User: What is the starting design, and how does it sit on its target?

Target, a J domain-containing protein from Bacteroidota: MANRFLTGYKTYNTKDGYGNPSEWKKAFQQRMSVDEAKGILSSGEKTPHEILGVSKDATTKQIKTAYHNLLHIWHPDKNPDRLEEATTMTRKIVAAYTLLTE

Starting nanobody, numbered sequentially along the chain: EVQLQASGGGLVQAGGSLRLSCAASRSDISNNVAGWYRQAPGKQRELVASIGPGGVAHYPDSVKGRFAISRDNAENTVYLQMNSLKPEDTAVYYCNTFDDDGRAFWGQGTQVTVSS

Predicted complex (target, then binder):
Amino acid sequence: MANRFLTGYKTYNTKDGYGNPSEWKKAFQQRMSVDEAKGILSSGEKTPHEILGVSKDATTKQIKTAYHNLLHIWHPDKNPDRLEEATTMTRKIVAAYTLLTE
Amino acid sequence: EVQLQASGGGLVQAGGSLRLSCAASRSDISNNVAGWYRQAPGKQRELVASIGPGGVAHYPDSVKGRFAISRDNAENTVYLQMNSLKPEDTAVYYCNTFDDDGRAFWGQGTQVTVSS
């Protein structure tokens, strides 16, 4: 599991930074409540479905798939020149998932 | 396993436009997020656009308003329309997506060169 996204691609630059996506992903997921999620999204213009890029009739599987895809994309290691933006977007992604799976 | 073929790069003058294509084969990618990244010489790869299976796009601030990602699920293809190009957009552009197990797949890069 941990090495699957490396099989088709080089990741030489990730070794120098905080590059363990499963650990910070786990920290975000485990600590976010519904109330926190509502707070994070309350000032935003996008719905939870729009944040995850899924239709309003998306299945639970489609929601989970999009969630994991987006976390992979917005990982701080993939966005080193915009760490604050990546962290903010990641919190929104986790919040959207929390609300859609409550 | 998904295979991705990126194309559409080239040389263009500042202010110009290019349209990149990312054609997928061997699997339908319509249920997964797809993205475009770029890597300039001496810089790390950075995300420039992502699009979800429902067609909703996200952009970093550096390209917002100038780049537009889209998808055509019938053609199993993802596009990146790049407008108002600047010399700093010069990079190799890569597309990616995922399979239903979360494994990431990447296309070969296509070079975009924007001359001043």
């Amino acid at each position: 599991m941990a090495n699957r996204f490396l099989t088709g691609y080089k990741t030489y630059n990730t070794k120098d930074g905080y590059g363990n996506p499963s650990e910070w992903k786990k920290a975000f997921q485990q600590r976010m409540s519904v109330d926190e999620a509502k707070g994070i999204l309350s000032s935003g213009e996008k719905t939870p479905h729009e944040i995850l890029g899924v239709s309003k009739d998306a299945t639970t599987k489609q929601i989970k798939t999009a969630y994991h895809n987006l976390l992979h994309i917005w990982h701080p290691d993939k966005n080193p020149d915009r760490l604050e933006e990546a962290t903010t977007m990641t919190r929104k992604i986790v919040a959207a998932y929390t609300l859609l799976t409550e | 396993e998904v295979q991705l073929q990126a194309s559409g790069g080239g040389l263009v003058q500042a202010g110009g436009s290019l349209r990149l294509s990312c054609a997928a084969s061997r699997s339908d990618i319509s249920n997964n997020v797809a993205g475009w990244y770029r890597q300039a010489p001496g810089k790390q790869r950075e995300l420039v656009a992502s699009i979800g299976p429902g067609g909703v796009a996200h952009y970093p601030d550096s390209v917002k308003g100038r780049f537009a990602i889209s998808r055509d699920n019938a053609e199993n293809t993802v596009y990146l329309q790049m407008n108002s190009l600047k010399p700093e957009d010069t990079a190799v552009y890569y597309c990616n997506t995922f399979d239903d197990d979360g494994r990431a797949f990447w296309g070969q890069g296509t070079q975009v060169t924007v001359s001043s």

Advisor: The nanobody's Val33, Leu47, Ser50 and Phe98 gather around the target's helical Ile73. Its CDR2 follows the target loop at Gly53, and its framework Glu46 forms a salt bridge with target Arg82. Every structure and binding verdict here comes from computation, not experiment.

User: The first candidate is H58Y, in CDR2. His58 hydrogen-bonds to the target's Lys46 and Ile51 backbone and touches Met89. What happens?

Advisor: Predicted affinity is higher, making this the parent, the design that later mutations build on. Tyr58 rests against target Trp74 and hydrogen-bonds to Arg82 and Glu85. Those contacts may help, as may binder Asp61 no longer sitting near the like-charged Glu85.

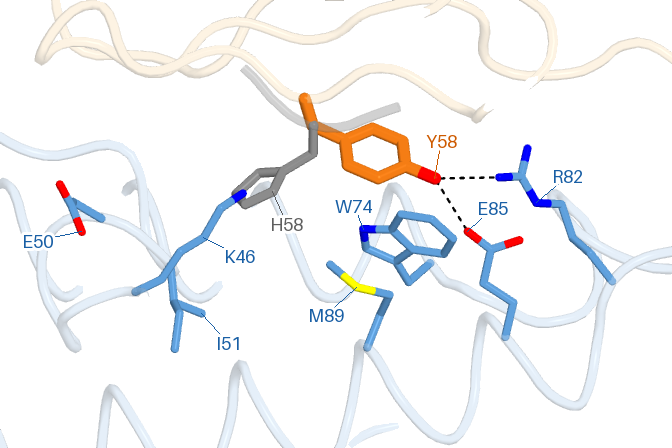
H58Y amid target Lys46, Trp74, Arg82 and Glu85, with the old side chain gray, the new orange and the target blue. These views use one predicted model apiece and draw its polar contacts as dashes; the discussion ignores those that don't recur across predictions.

User: What about P53V with Y58L? Pro53 grazes target Gly53 and Val54, and Tyr58 has the contacts just described.

Advisor: The candidate ranks far lower, with no reliable binding pose. Leucine cannot make tyrosine's side-chain hydrogen bonds, and losing proline may loosen CDR2, but either could be responsible.

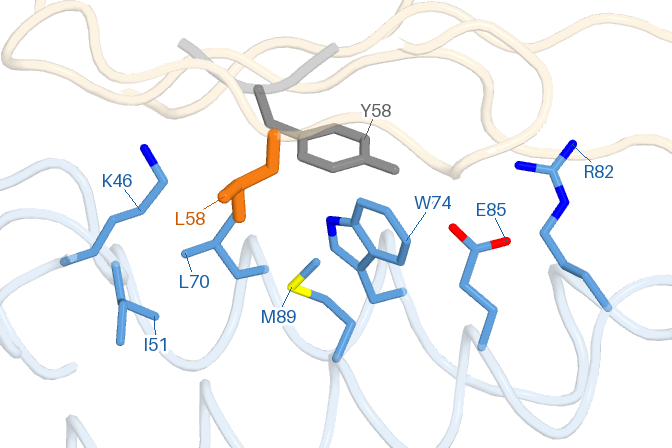
Y58L near target Trp74, Arg82 and Glu85.

User: And G54A with A104E? Gly54 shares a backbone hydrogen bond with target Gly53, while Ala104 in CDR3 brushes target His72.

Advisor: Computed binding goes up, and both mutations join the parent. Ala54 keeps the bond and adds contact with target Val54 and Ser55. Glu104 leans on target His72 and forms a salt bridge with Lys78. Either gain could matter.

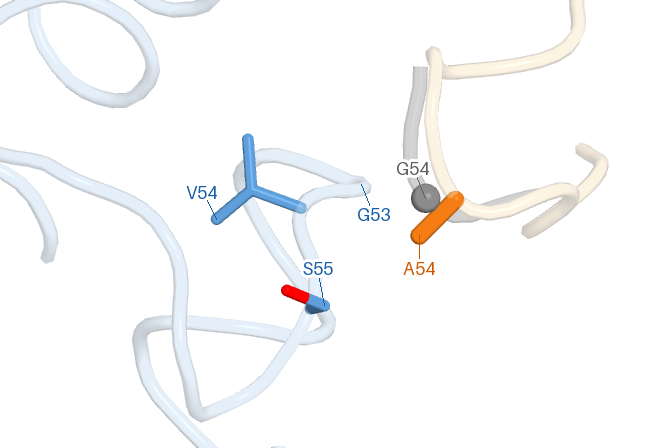
G54A beside target Gly53, Val54 and Ser55.

User: Next is V56I with F98P. Val56 touches target Gly53, and Phe98 lies across target Asn69, His72 and Ile73.

Advisor: The pair is strongly disfavored by the calculation, and no dependable pose emerges. Proline removes a broad aromatic surface and constrains the CDR3 backbone, a plausible cause, though Ile56 may contribute.

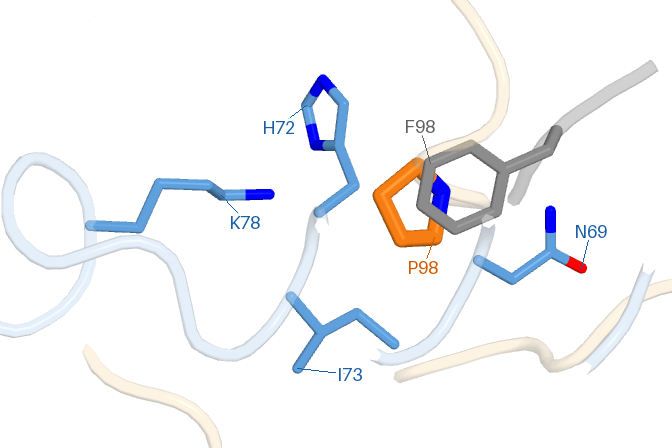
F98P laid onto the parent's pose, near target Asn69, His72 and Ile73.

User: How does A54Q fare? Ala54 bonds to the backbone of target Gly53 and touches Val54 and Ser55.

Advisor: It is predicted to bind worse. Gln54 still touches target Val54 and Ser55, but the backbone bond disappears. A longer side chain may fit less comfortably against this loop.

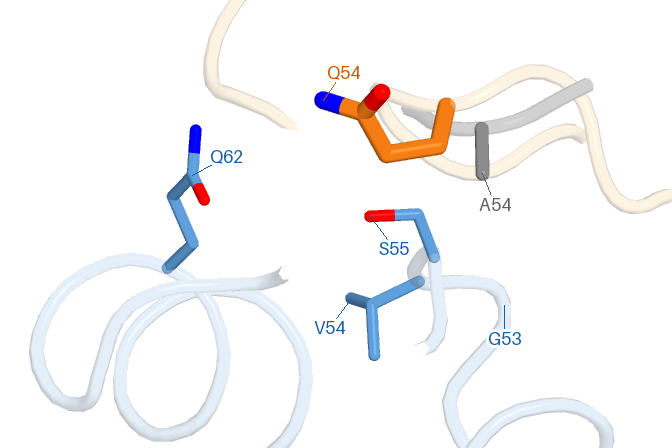
A54Q beside target Gly53, Val54 and Ser55.

User: Suppose A54I replaces that same alanine, and Y58K replaces the tyrosine contacting target Trp74, Arg82 and Glu85?

Advisor: Predicted affinity is much lower. Ile54 touches the target loop without the backbone bond. Lys58 reaches the target's Ile51 backbone, Leu70, Trp74 and Met89, but sits near positively charged Lys46. Both bulk and repulsion could hurt.

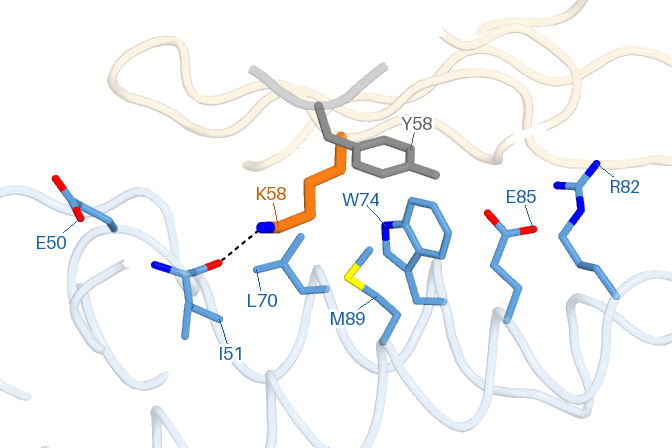
Y58K among target Ile51, Leu70, Trp74 and Met89.

User: And Y58K alone, replacing that same tyrosine?

Advisor: This ranks lower than the parent, though less severely, suggesting Ile54 added to the previous penalty. Lys58 again bonds to the target's Ile51 backbone and touches Leu70, Trp74 and Met89. Tyrosine's hydrogen bonds are gone, and these greasy neighbors probably suit a charge poorly.

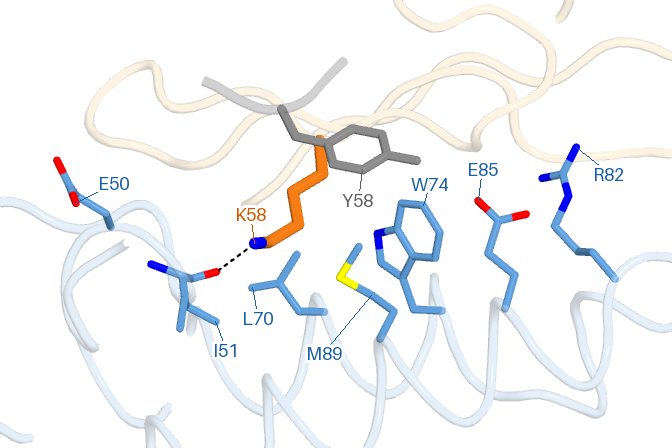
Y58K alone, near target Leu70, Trp74 and Met89.

User: What of Y58H with Y59I? Tyr58 still meets target Trp74, Arg82 and Glu85, and Tyr59 has no consistent target contact.

Advisor: The calculation favors this candidate, which becomes the parent. His58 regains its original contacts and adds target Trp74, which binder Ser50 now hydrogen-bonds and Pro60 touches. Ile59 only skims target Trp74 and Glu85, and Glu104's salt bridge disappears. Since tyrosine previously outranked histidine, the preference at 58 seems to depend on context, perhaps on Ile59.

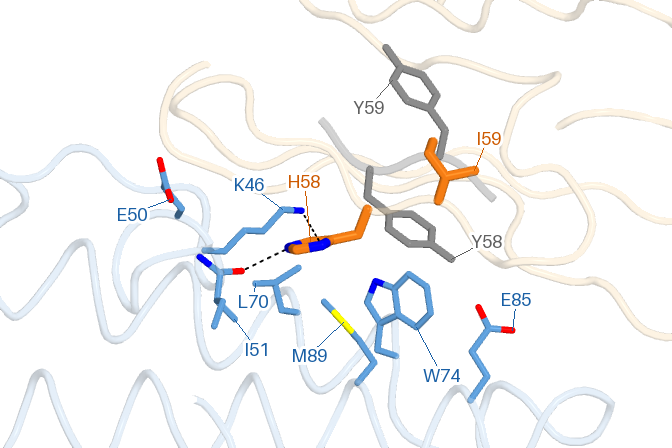
Y58H and Y59I near target Lys46, Ile51, Trp74 and Met89.

User: Now A54Y with A57W. Ala54 contacts target Gly53 and Val54, and Ala57's backbone hydrogen-bonds to target Lys46.

Advisor: Computed binding drops sharply, without a trustworthy pose. Large rings may not fit where the CDR2 backbone runs so close to the target, although neither is tested alone.

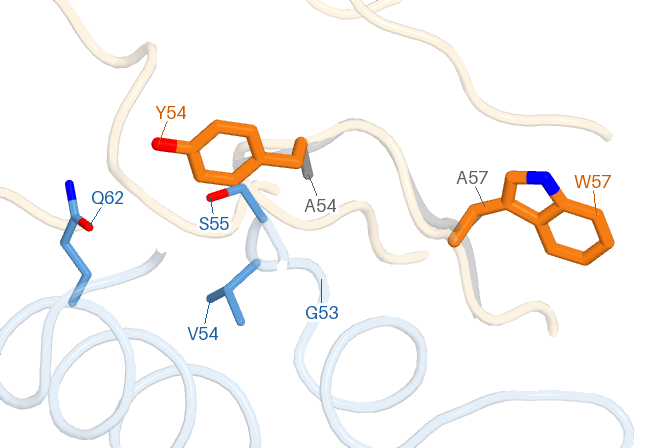
A54Y and A57W, with target Gly53, Val54, Ser55 and Gln62.

User: How about P53W? Pro53 rests against target Gly53.

Advisor: It is predicted to bind far worse. Trp53 makes a backbone bond with target Gly53 and reaches Val54 and Gln62, but binder Val33 loses target Ala66, and His58 loses target Lys46. The large ring probably displaces its neighbors.

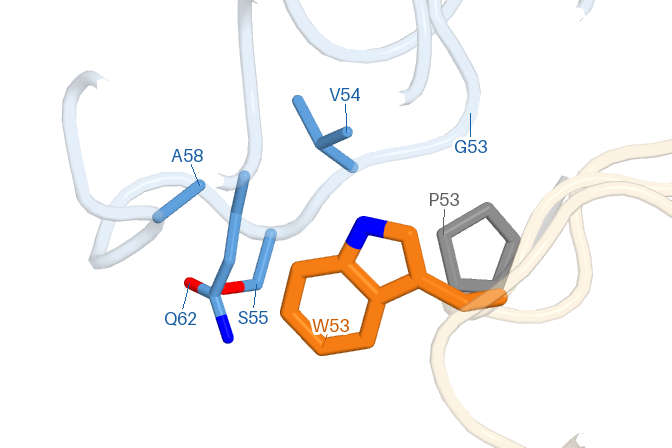
P53W near target Gly53, Val54 and Gln62.

User: And E104P? Glu104 touches target His72 and hydrogen-bonds to it.

Advisor: Predicted affinity is essentially unchanged, and the parent keeps glutamate. Pro104 retains the contact without the hydrogen bond, so that bond appears dispensable.

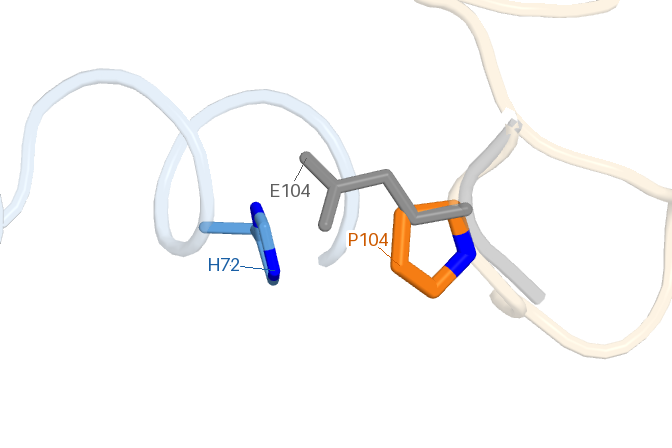
E104P beside target His72.

User: What does G52S do? Gly52 only brushes target Gly53.

Advisor: The candidate ranks much lower. Ser52 hydrogen-bonds to the backbone of target Gly53, but binder Ser50 loses target Ile73 and Trp74, and Val33 loses target Ala66. Even a small side chain here seems to shift the fit.

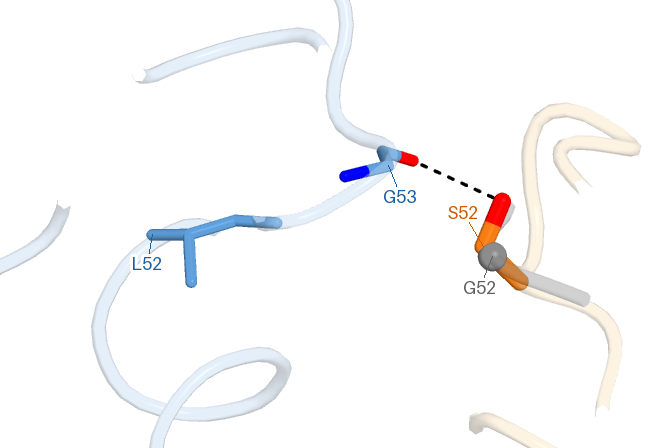
G52S beside target Leu52 and Gly53.

User: Then V33I, in CDR1? Val33 nestles among target Ala66, Asn69, Leu70 and Ile73, with a backbone bond to Asn69.

Advisor: The calculation strongly disfavors it. Ile33 loses Ala66 and the backbone bond, while binder Ser50 comes away from target Ile73 and Trp74. The site appears too snug for an extra carbon.

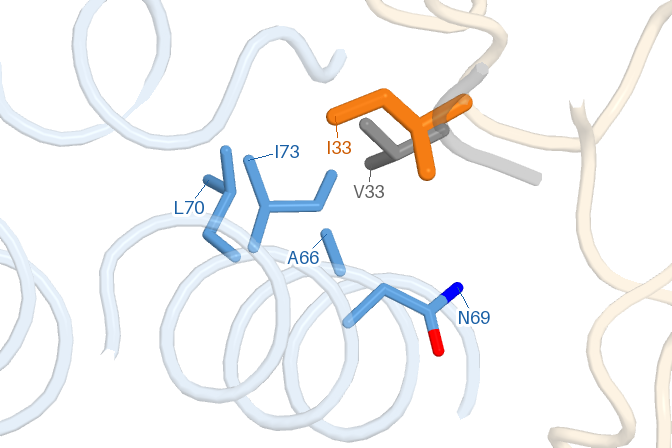
V33I among target Ala66, Asn69, Leu70 and Ile73.

User: What about E104F, replacing the glutamate bonded to target His72?

Advisor: Predicted affinity is far lower, and the pose is uncertain. Because proline is tolerated, the ring's bulk is a likelier cause than the lost charge.

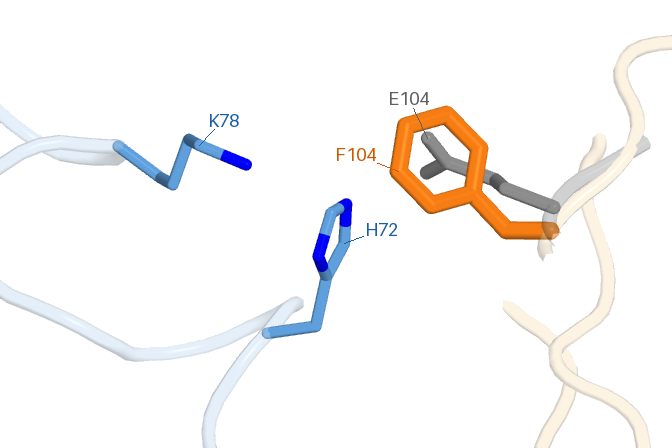
E104F laid onto the parent's pose, near target His72 and Lys78.

User: And A54Q with I59Y? Ala54 contacts target Gly53 and Val54, while Ile59 skims target Trp74 and Glu85.

Advisor: Computed binding goes down steeply. Gln54 keeps the backbone bond this time, and Tyr59 grazes Trp74, but binder His58 loses target Lys46, and Ser62 loses its hydrogen bond to target Arg82. Glutamine was already disfavored alone, and tyrosine may add to the cost by unsettling His58.

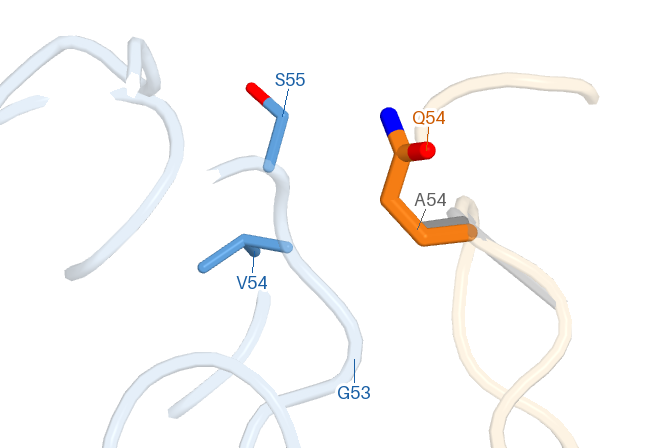
A54Q near target Gly53, Val54 and Ser55, with the parent laid onto the new pose.

User: How does S50I with G55R do? Ser50 touches target Ile73 and hydrogen-bonds to Trp74, and Gly55 brushes target Gly53.

Advisor: It is predicted to bind worse. Ile50 keeps Ile73 but has no hydroxyl for Trp74, Arg55 finds no lasting partner, and binder His58 loses its bonds to target Lys46 and Ile51. Those losses may explain the drop, but cannot be assigned to one mutation.

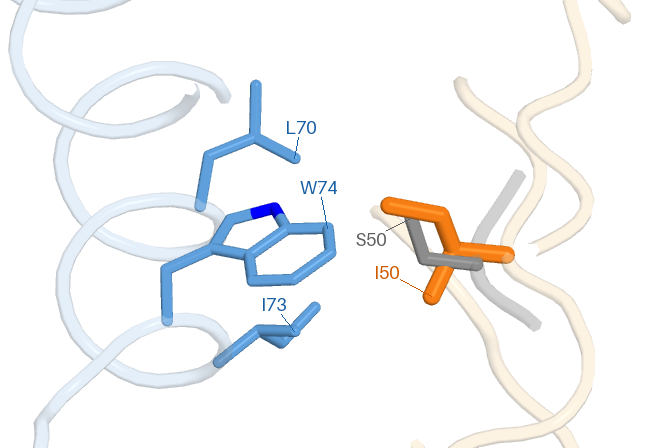
S50I near target Leu70, Ile73 and Trp74.

User: Next is G52Q with V56F. Gly52 grazes target Gly53, and Val56 lies against target Glu50 and Gly53.

Advisor: This candidate ranks far lower and has no credible pose. Crowding seems likely, given the result with serine at 52, though Phe56's share is unknown.

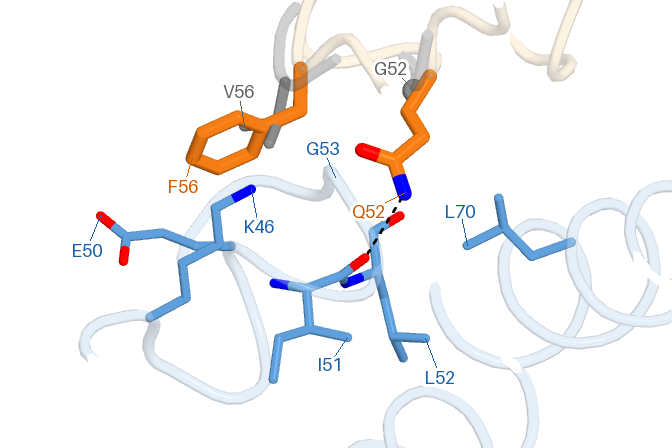
G52Q and V56F near target Glu50, Ile51, Leu52 and Gly53.

User: What about I59V, shortening the isoleucine that skims target Trp74 and Glu85?

Advisor: Computed binding holds about level, and Ile59 stays. Valine makes the same faint contacts, so the extra carbon seems to matter little.

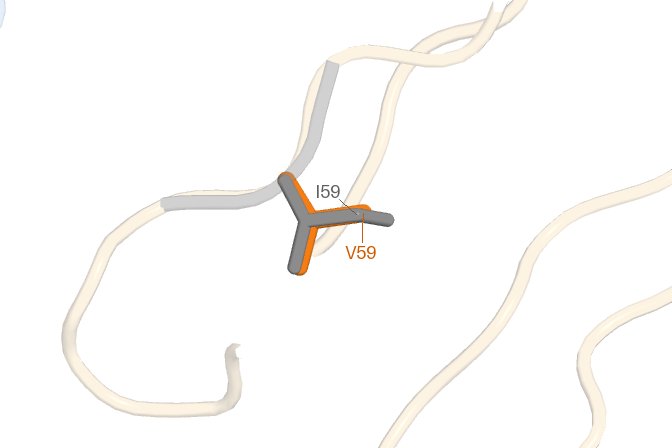
I59V, with no target residue close enough to draw.

User: And P53L with I59E? Pro53 rests on target Gly53, and Ile59 has those faint contacts.

Advisor: Predicted affinity is much lower. Leu53 bonds to the backbone of target Gly53 and reaches Gln62 and Ala66, while binder Val33 loses Ala66, as it did with Trp53. Glu59 grazes the like-charged target Glu85. Displacement and repulsion could both contribute.

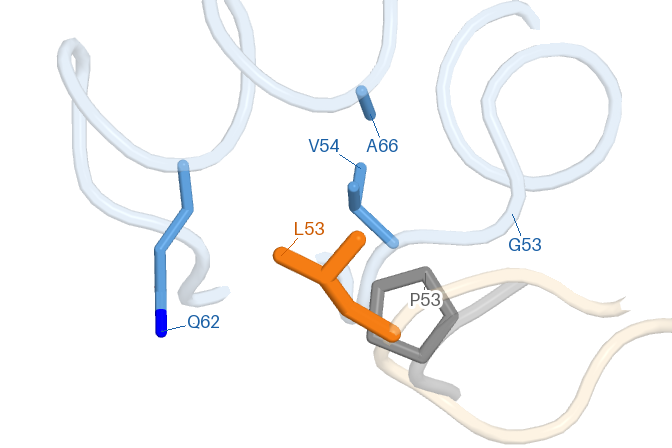
P53L near target Gly53, Val54, Gln62 and Ala66.

User: Which design comes out best overall?

Advisor: The current parent, carrying G54A, Y59I and A104E, with histidine back at 58. It ranks far higher than the start, and its interface is predicted with confidence.

Final sequence: EVQLQASGGGLVQAGGSLRLSCAASRSDISNNVAGWYRQAPGKQRELVASIGPAGVAHIPDSVKGRFAISRDNAENTVYLQMNSLKPEDTAVYYCNTFDDDGREFWGQGTQVTVSS

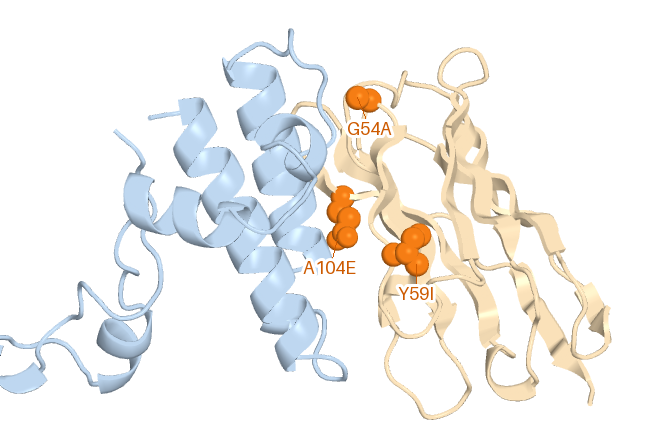
The final complex, with the target pale blue, the binder pale orange and side chains differing from the start as orange spheres.

User: What does this target want from a binder?

Advisor: The predictions favor a close hydrophobic fit around the target's Ile73, supplied by the binder's Val33, Leu47 and Phe98, with Ser50 hydrogen-bonding to target Trp74. Along the target's Gly53 loop, they favor a compact CDR2 of Gly52, Pro53, Ala54, Val56 and Ala57, although 56 and 57 are only varied alongside other positions.

At binder position 58 they favor a ring that can hydrogen-bond: histidine in the best design, next to isoleucine or valine at 59. Binder Glu46 and Ser62 provide polar partners for target Arg82, and either glutamate or proline at 104 suits target His72.

The calculations argue against enlarging binder residues 33, 52 and 53, going beyond alanine at 54, or placing lysine at 58 or phenylalanine at 104. In these models, a new contact is seldom worth disturbing the fit around it.